User: The target is the putative protein adenylyltransferase MJ1217 from Methanocaldococcus jannaschii: MKTLSEIKEILRKHKKILKEKYKVKSIAIFGSYAREEQKETSDIDILIDYYEPISLLKLIELENYLSDLLGIKVDLITKNSIHNPYVKKSIEEDLIYI

The starting design is a 92-residue minibinder: SYEVIVIIILDGDEAEVRLTVNGVELPVEAEVVPEDSEMSGGVDIRYEDGVLRFYLKRKASDKELAKRAVEKALKMYYGIEDVNVRVFFIHQ

Computed backbone of the complex, before any changes:
Amino acid sequence: MKTLSEIKEILRKHKKILKEKYKVKSIAIFGSYAREEQKETSDIDILIDYYEPISLLKLIELENYLSDLLGIKVDLITKNSIHNPYVKKSIEEDLIYI
Amino acid sequence: SYEVIVIIILDGDEAEVRLTVNGVELPVEAEVVPEDSEMSGGVDIRYEDGVLRFYLKRKASDKELAKRAVEKALKMYYGIEDVNVRVFFIHQ
Repeated sequence: MKTLSEIKEILRKHKKILKEKYKVKSIAIFGSYAREEQKETSDIDILIDYYEPISLLKLIELENYLSDLLGIKVDLITKNSIHNPYVKKSIEEDLIYI
Repeated sequence: SYEVIVIIILDGDEAEVRLTVNGVELPVEAEVVPEDSEMSGGVDIRYEDGVLRFYLKRKASDKELAKRAVEKALKMYYGIEDVNVRVFFIHQ
């Protein structure tokens, strides 16, 4: 099982590719991995923001890329998809920006 | 779990999509894209103005891609998780 520190380093090393190829404006970890409460079977929750709107096909391709890169099932969501204000606040308290 | 049915009807350059969640229809729109478009798969979805818009290649048939895109759309835009999605392509 990869640690939070290992995941952060992998993402940091690939930050330029994420910005240039996938047009990612910002990327953050949240959820159990950010709180270091993850189990071996836990998905990693990743929040991204874009410079331009993204289609679901492109989002799925990025999710696959990140999953392959980390060797962990990635659950990728966008900043504008968070509708519940209490959920949004909880996520924002956990955010670890890369 | 939610029962989700997606019916995709393709007829030449025309497309119709019906999407239900536990029998309740969601607002959806569909269009056929050129075969030579830059779209990397046969199915794509965007969410605009409360509507899921399907972009479909004329001979689209990839049920797993469609299922995964619908699952993501429902989670992200409707807050619906724990779904059982079935996709049907009807080529006329």

Where does it sit?

Expert: It covers a hydrophobic patch formed by the target's Leu56, Leu57, Leu59 and Ile60. The binder's fourth strand hydrogen-bonds to one edge, while its first helix forms salt bridges with target Glu63 and Asp75. Every structure and effect described here comes from a computed prediction of the interface, not from measurement.

User: What does mutating the binder's arginine 46 to tyrosine do?

Expert: This candidate scores below the starting design. The strand residue extends its contact from target Ser55 to Pro53 and Ile54, but binder Arg68 loses its hold on target Ile60, Glu63 and Asn64, which may outweigh the gain.

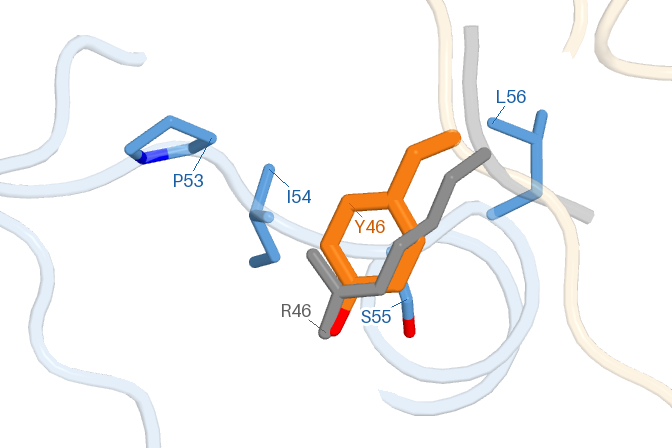
Arginine 46 to tyrosine, with the old side chain gray, the new one orange, and target Pro53 through Leu56 blue. Here and below, any dashes link polar atoms that lie close in one sampled model; the text goes by what most predictions agree on, which may be fewer bonds.

User: And glycine 41 to glutamate with alanine 69 to asparagine?

Expert: The pair comes out ahead in the prediction and becomes the current lead. Both old residues only graze the target. Now the binder shifts, its loop residue Glu41 lying against target Leu57 and its helix residue Asn69 against target Leu56. Longer side chains plausibly fill gaps, though neither mutation can be credited alone.

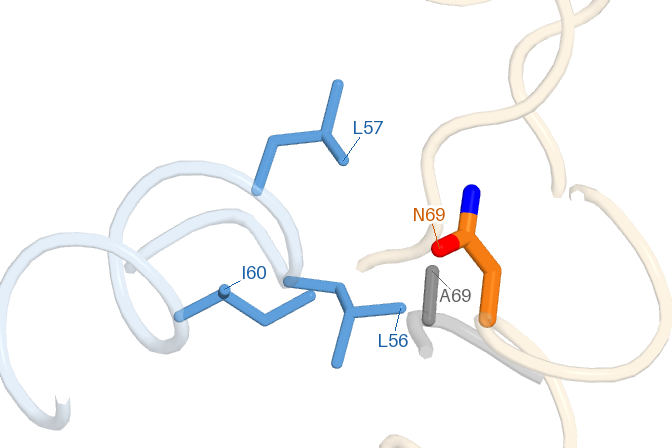
Alanine 69 to asparagine, beside target Leu56, Leu57 and Ile60.

User: What about tyrosine 47 to isoleucine with arginine 68 to glutamine?

Expert: The modelled interaction gets weaker. Strand position 47 still meets target Asn80, while helix position 68 gives up its faint contact with target Leu57 and Ile60. The binder also loses packing against target Pro53, which may contribute.

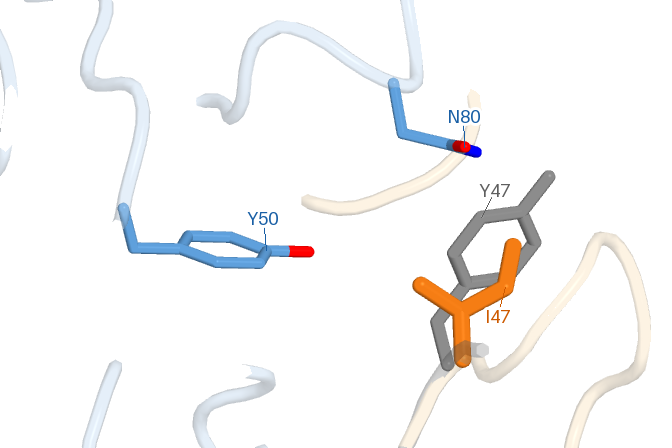
Tyrosine 47 to isoleucine, near target Tyr50 and Asn80.

User: How do arginine 46 to lysine and tyrosine 77 to histidine fare?

Expert: This candidate is predicted to bind worse than the current lead. Lysine keeps arginine's contact with target Ser55. On the helix, histidine bonds to target Thr78 but lacks tyrosine's packing against target Leu56 and Leu59 and its hydrogen bonds to the nearby backbone. The smaller, polar ring probably suits those leucines poorly.

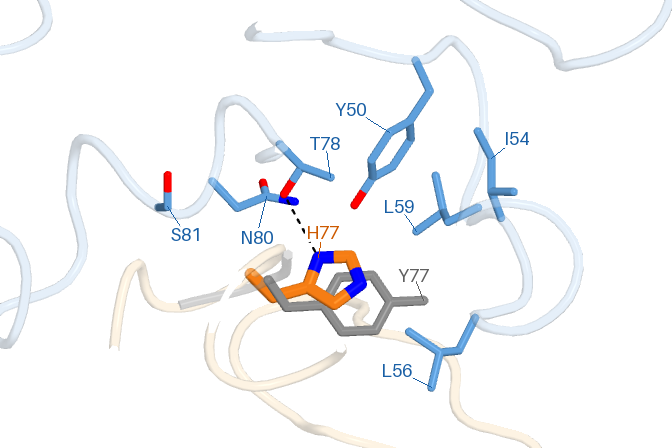
Tyrosine 77 to histidine, among target Leu56, Leu59, Thr78 and Ser81.

User: Suppose tyrosine 77 to histidine comes with glutamate 41 to glycine?

Expert: That comes out behind in the prediction too. Histidine again gives up target Leu56 and Leu59, and glycine leaves target Leu57. Histidine is the common suspect in these candidates, although it never appears alone.

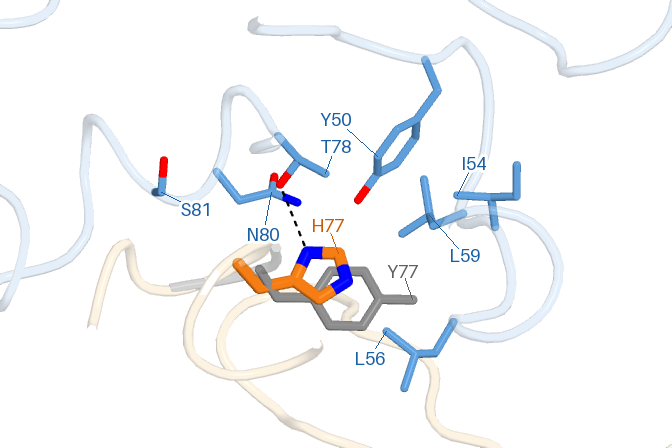
Tyrosine 77 to histidine, with target Ile54, Leu56, Leu59 and Thr78.

User: What happens with aspartate 44 to methionine and isoleucine 45 to asparagine?

Expert: The candidate scores far below the current lead. In the lead's strand, Asp44 hydrogen-bonds to target Ser55 and the backbone of Leu56 and Leu57, while binder Ile45 packs against target Leu56 and pairs with its backbone. After the mutations the binder cannot be placed reliably, so its new contacts are unknown.

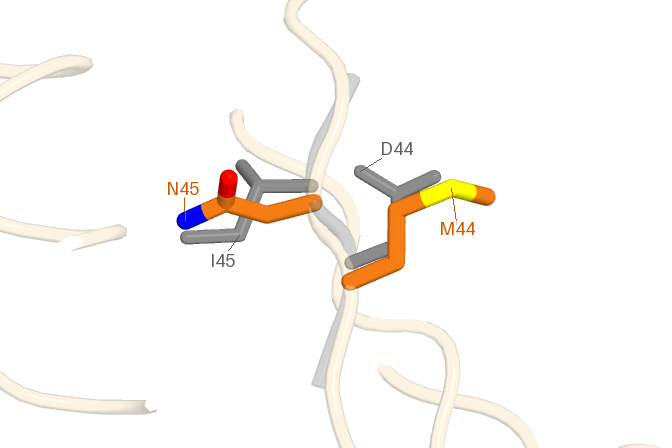
Aspartate 44 to methionine and isoleucine 45 to asparagine, with the old binder laid onto the new pose.

User: And aspartate 44 to tyrosine alone?

Expert: The modelled interaction gets much weaker, again without a trustworthy placement. This isolates position 44. A small carboxylate can accept hydrogen bonds from exposed backbone amides where a target helix begins, and a bulky ring probably cannot substitute.

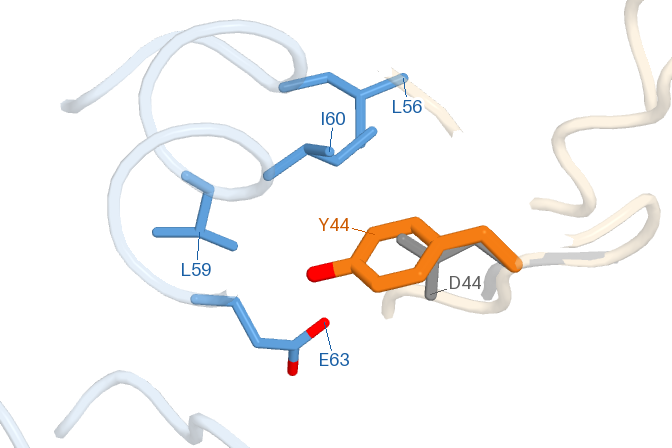
Aspartate 44 to tyrosine, with the old binder laid onto the new pose and target Leu56, Leu59, Ile60 and Glu63 drawn.

User: What of tyrosine 47 to phenylalanine with arginine 68 to glutamine?

Expert: It is predicted to bind worse. The ring still rests on target Asn80, and glutamine loses arginine's light touch on the target. Both candidates with binder Gln68 fall behind, but both also alter position 47, so the cause stays open.

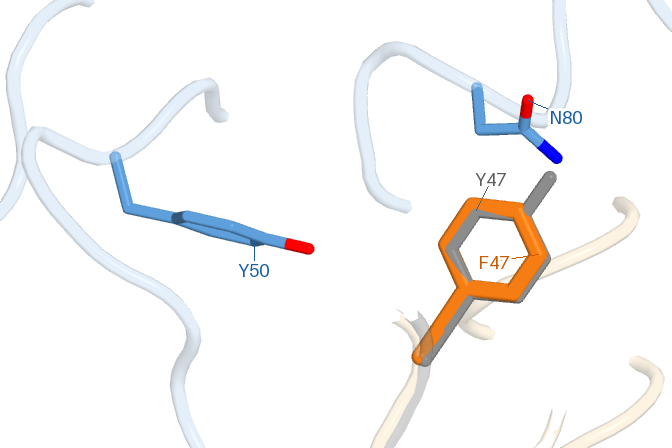
Tyrosine 47 to phenylalanine, near target Tyr50 and Asn80.

User: How about valine 32 to glutamate with methionine 39 to aspartate?

Expert: Together they score below the current lead. Position 32, on the third strand, has no lasting target contact either way, while loop position 39 goes from brushing target Leu57 to packing against it. A charge beside leucine may be costly, but the contacts offer no clear explanation.

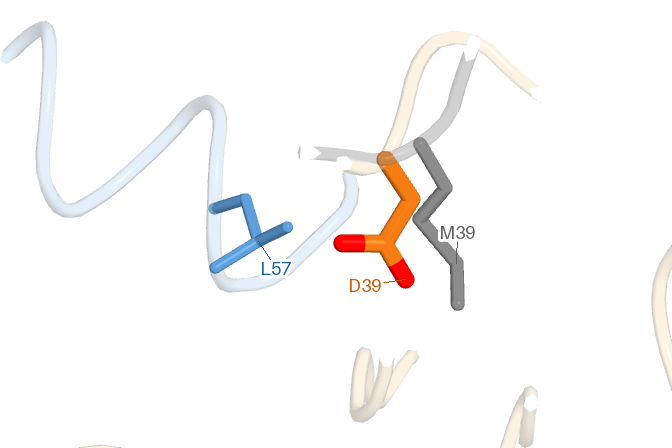
Methionine 39 to aspartate, beside target Leu57.

User: What does tyrosine 78 to leucine do?

Expert: This candidate is predicted to bind better and becomes the current lead. At the end of the binder's helix, tyrosine leans on target Asn84, whereas leucine only skims target Ser81, Asn84 and Val87. These lighter contacts do not account for the gain.

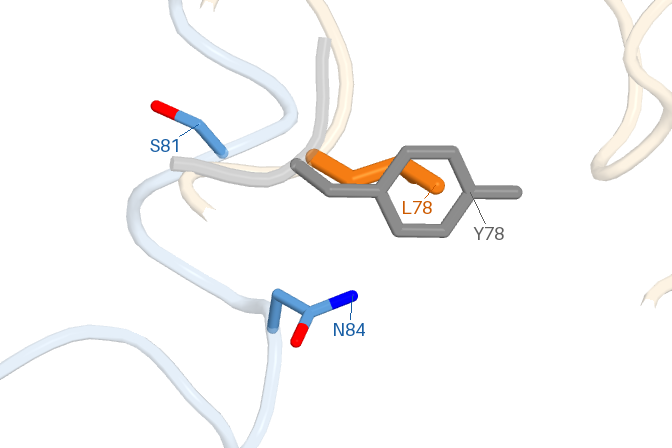
Tyrosine 78 to leucine, near target Ser81 and Asn84.

User: And isoleucine 45 to methionine with tyrosine 77 to phenylalanine?

Expert: The modelled interaction gets stronger, and both mutations join the current lead. Methionine preserves the backbone bond and packing with target Leu56. Phenylalanine sheds the hydroxyl's bonds to the target backbone, keeps target Leu56 and Leu59, and adds packing against Thr78. A wholly nonpolar ring may suit this patch, though flexible methionine could equally be responsible.

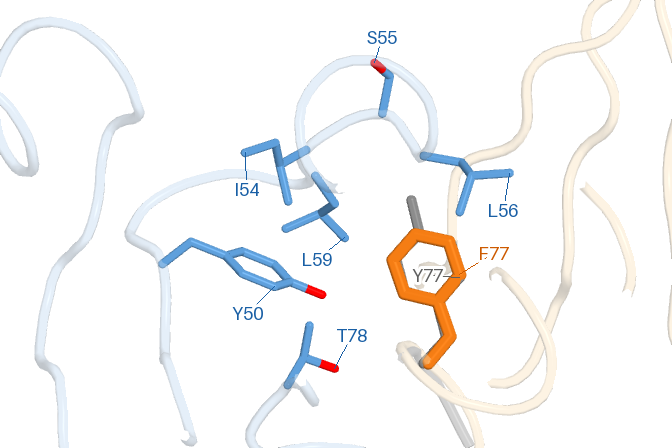
Tyrosine 77 to phenylalanine, among target Ile54, Leu56, Leu59 and Thr78.

User: What follows from tyrosine 2 to lysine with leucine 78 to tyrosine?

Expert: The candidate scores about level with the current lead, which stays. Position 2, on the first strand, lets go of target Tyr86, and position 78 trades target Asn84 for His83. Binder Tyr47 also gains contact with that histidine, so gains may offset losses.

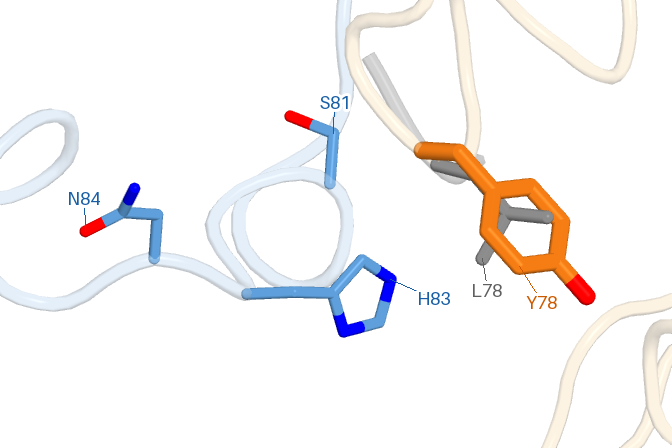
Leucine 78 to tyrosine, near target Ser81, His83 and Asn84.

User: How does asparagine 69 to tyrosine fare?

Expert: It comes out behind in the prediction. The ring reaches beyond target Leu56 to Leu57 and Ile60, but binder Lys72 loses target Ile60 and binder Phe77 loses target Thr78. Extra bulk here may disturb neighboring packing.

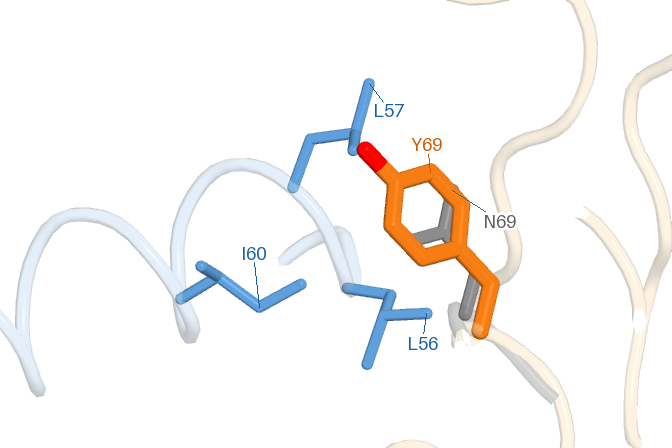
Asparagine 69 to tyrosine, beside target Leu56, Leu57 and Ile60.

User: And asparagine 69 to methionine with leucine 78 to threonine?

Expert: Predicted binding is worse. Methionine likewise adds target Leu57 and Ile60, while threonine drops the contact with target Asn84. The binder shifts, and its strand loses target Pro53, Ile54 and Asn80. That fits a size limit at position 69, though threonine may share the blame.

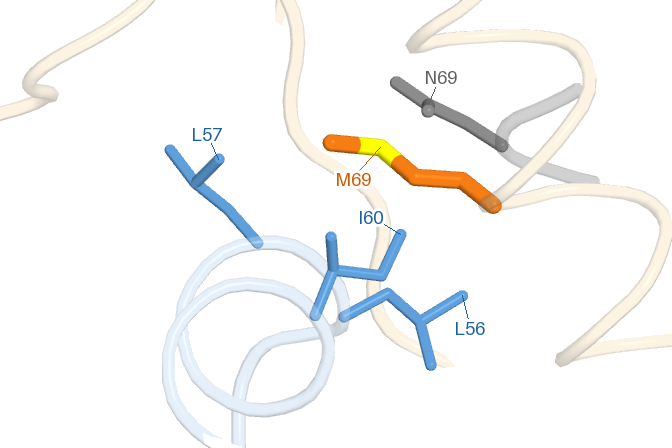
Asparagine 69 to methionine, beside target Leu56, Leu57 and Ile60.

User: What about glycine 79 to leucine?

Expert: The modelled interaction is essentially unchanged, so the mutation is not kept. Glycine, in the loop after the helix, hardly reaches the target, whereas leucine nestles against target Ile77, Ile82 and Val87. Binder Phe77 loses its backbone bond to target Ser81, perhaps cancelling the benefit.

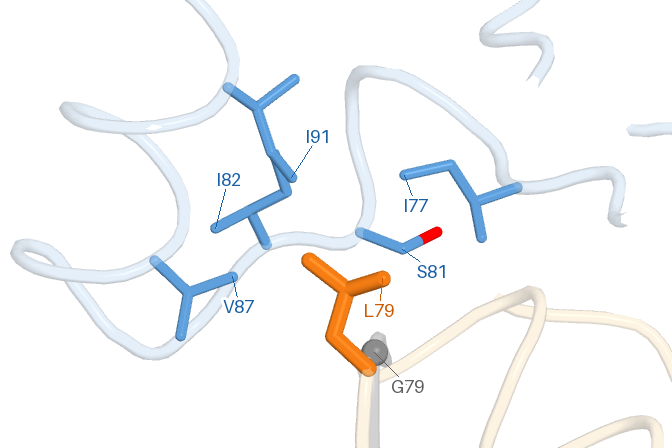
Glycine 79 to leucine, among target Ile77, Ile82 and Val87.

User: What do glutamate 48 to leucine and lysine 75 to valine do?

Expert: They come out about even in the prediction, and the current lead stands. Strand position 48 touches target Pro53 either way. On the helix, valine forfeits the salt bridge to target Asp75 and only brushes Ile77 and Ser81. New packing elsewhere against target Tyr86 and Val87 may compensate.

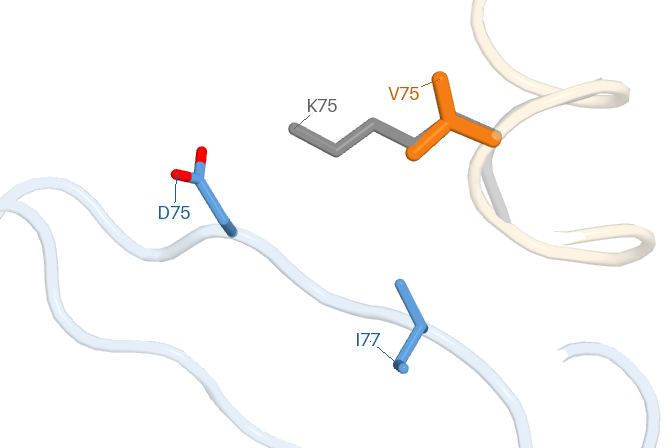
Lysine 75 to valine, near target Asp75 and Ile77.

User: And tyrosine 47 to phenylalanine with leucine 78 to tyrosine?

Expert: This candidate is predicted to bind about as well as the current lead and does not replace it. The two positions keep their respective partners, target Asn80 and Asn84. Leucine's earlier advantage at position 78 may therefore depend on its surroundings.

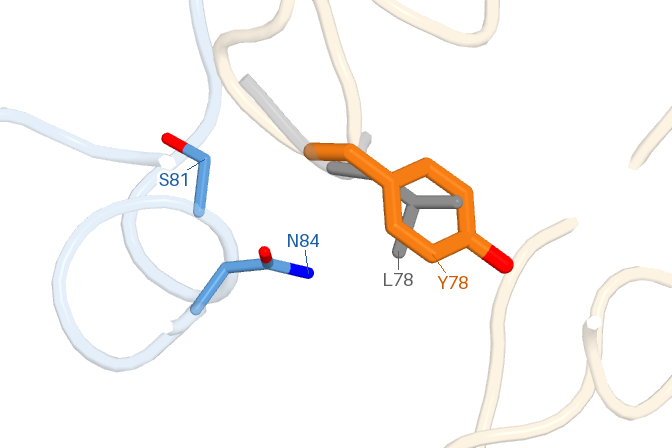
Leucine 78 to tyrosine, near target Ser81 and Asn84.

User: Which design is best overall?

Expert: The best carries glycine 41 to glutamate, isoleucine 45 to methionine, alanine 69 to asparagine, tyrosine 77 to phenylalanine and tyrosine 78 to leucine. It scores far above the starting design, with a confidently predicted interface.

Its sequence is: SYEVIVIIILDGDEAEVRLTVNGVELPVEAEVVPEDSEMSEGVDMRYEDGVLRFYLKRKASDKELAKRNVEKALKMFLGIEDVNVRVFFIHQ

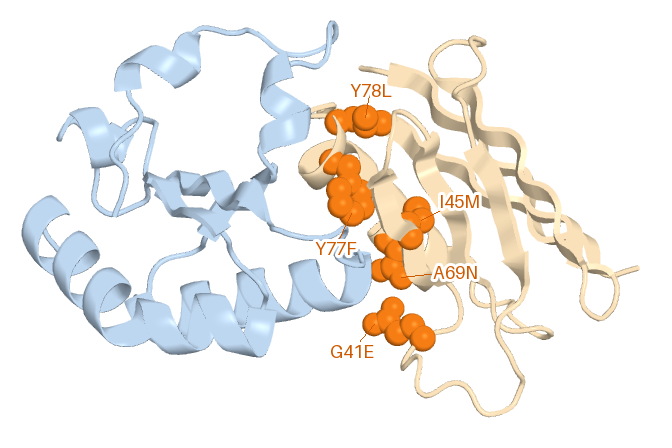
The final complex, with the target pale blue, the binder pale orange, and side chains that differ from the start as orange spheres.

User: What does this target want from a binder?

Expert: The predictions favor a polar anchor beside hydrophobic packing. Binder Asp44 is the clearest requirement, bonding to target Ser55 and the backbone of Leu56 and Leu57. The binder's nonpolar Met45, Met76 and Phe77 together cover target Leu56, Leu59 and Ile60, while their backbones bond to the target's.

Around that core, the favored binder has Glu41 against target Leu57, a modestly sized Asn69 against target Leu56, and leucine at position 78, where tyrosine is tolerated in some combinations. Binder Lys72 and Lys75 pair with target Glu63 and Asp75, although the latter bridge appears replaceable.

The predictions argue most strongly against replacing binder Asp44 with a large side chain, and also against tyrosine at binder position 46 or 69. Histidine at 77, glutamine at 68 and methionine at 69 look unfavorable too, though they appear only alongside other mutations. Added contacts alone are a poor guide, since they often come at the expense of existing ones.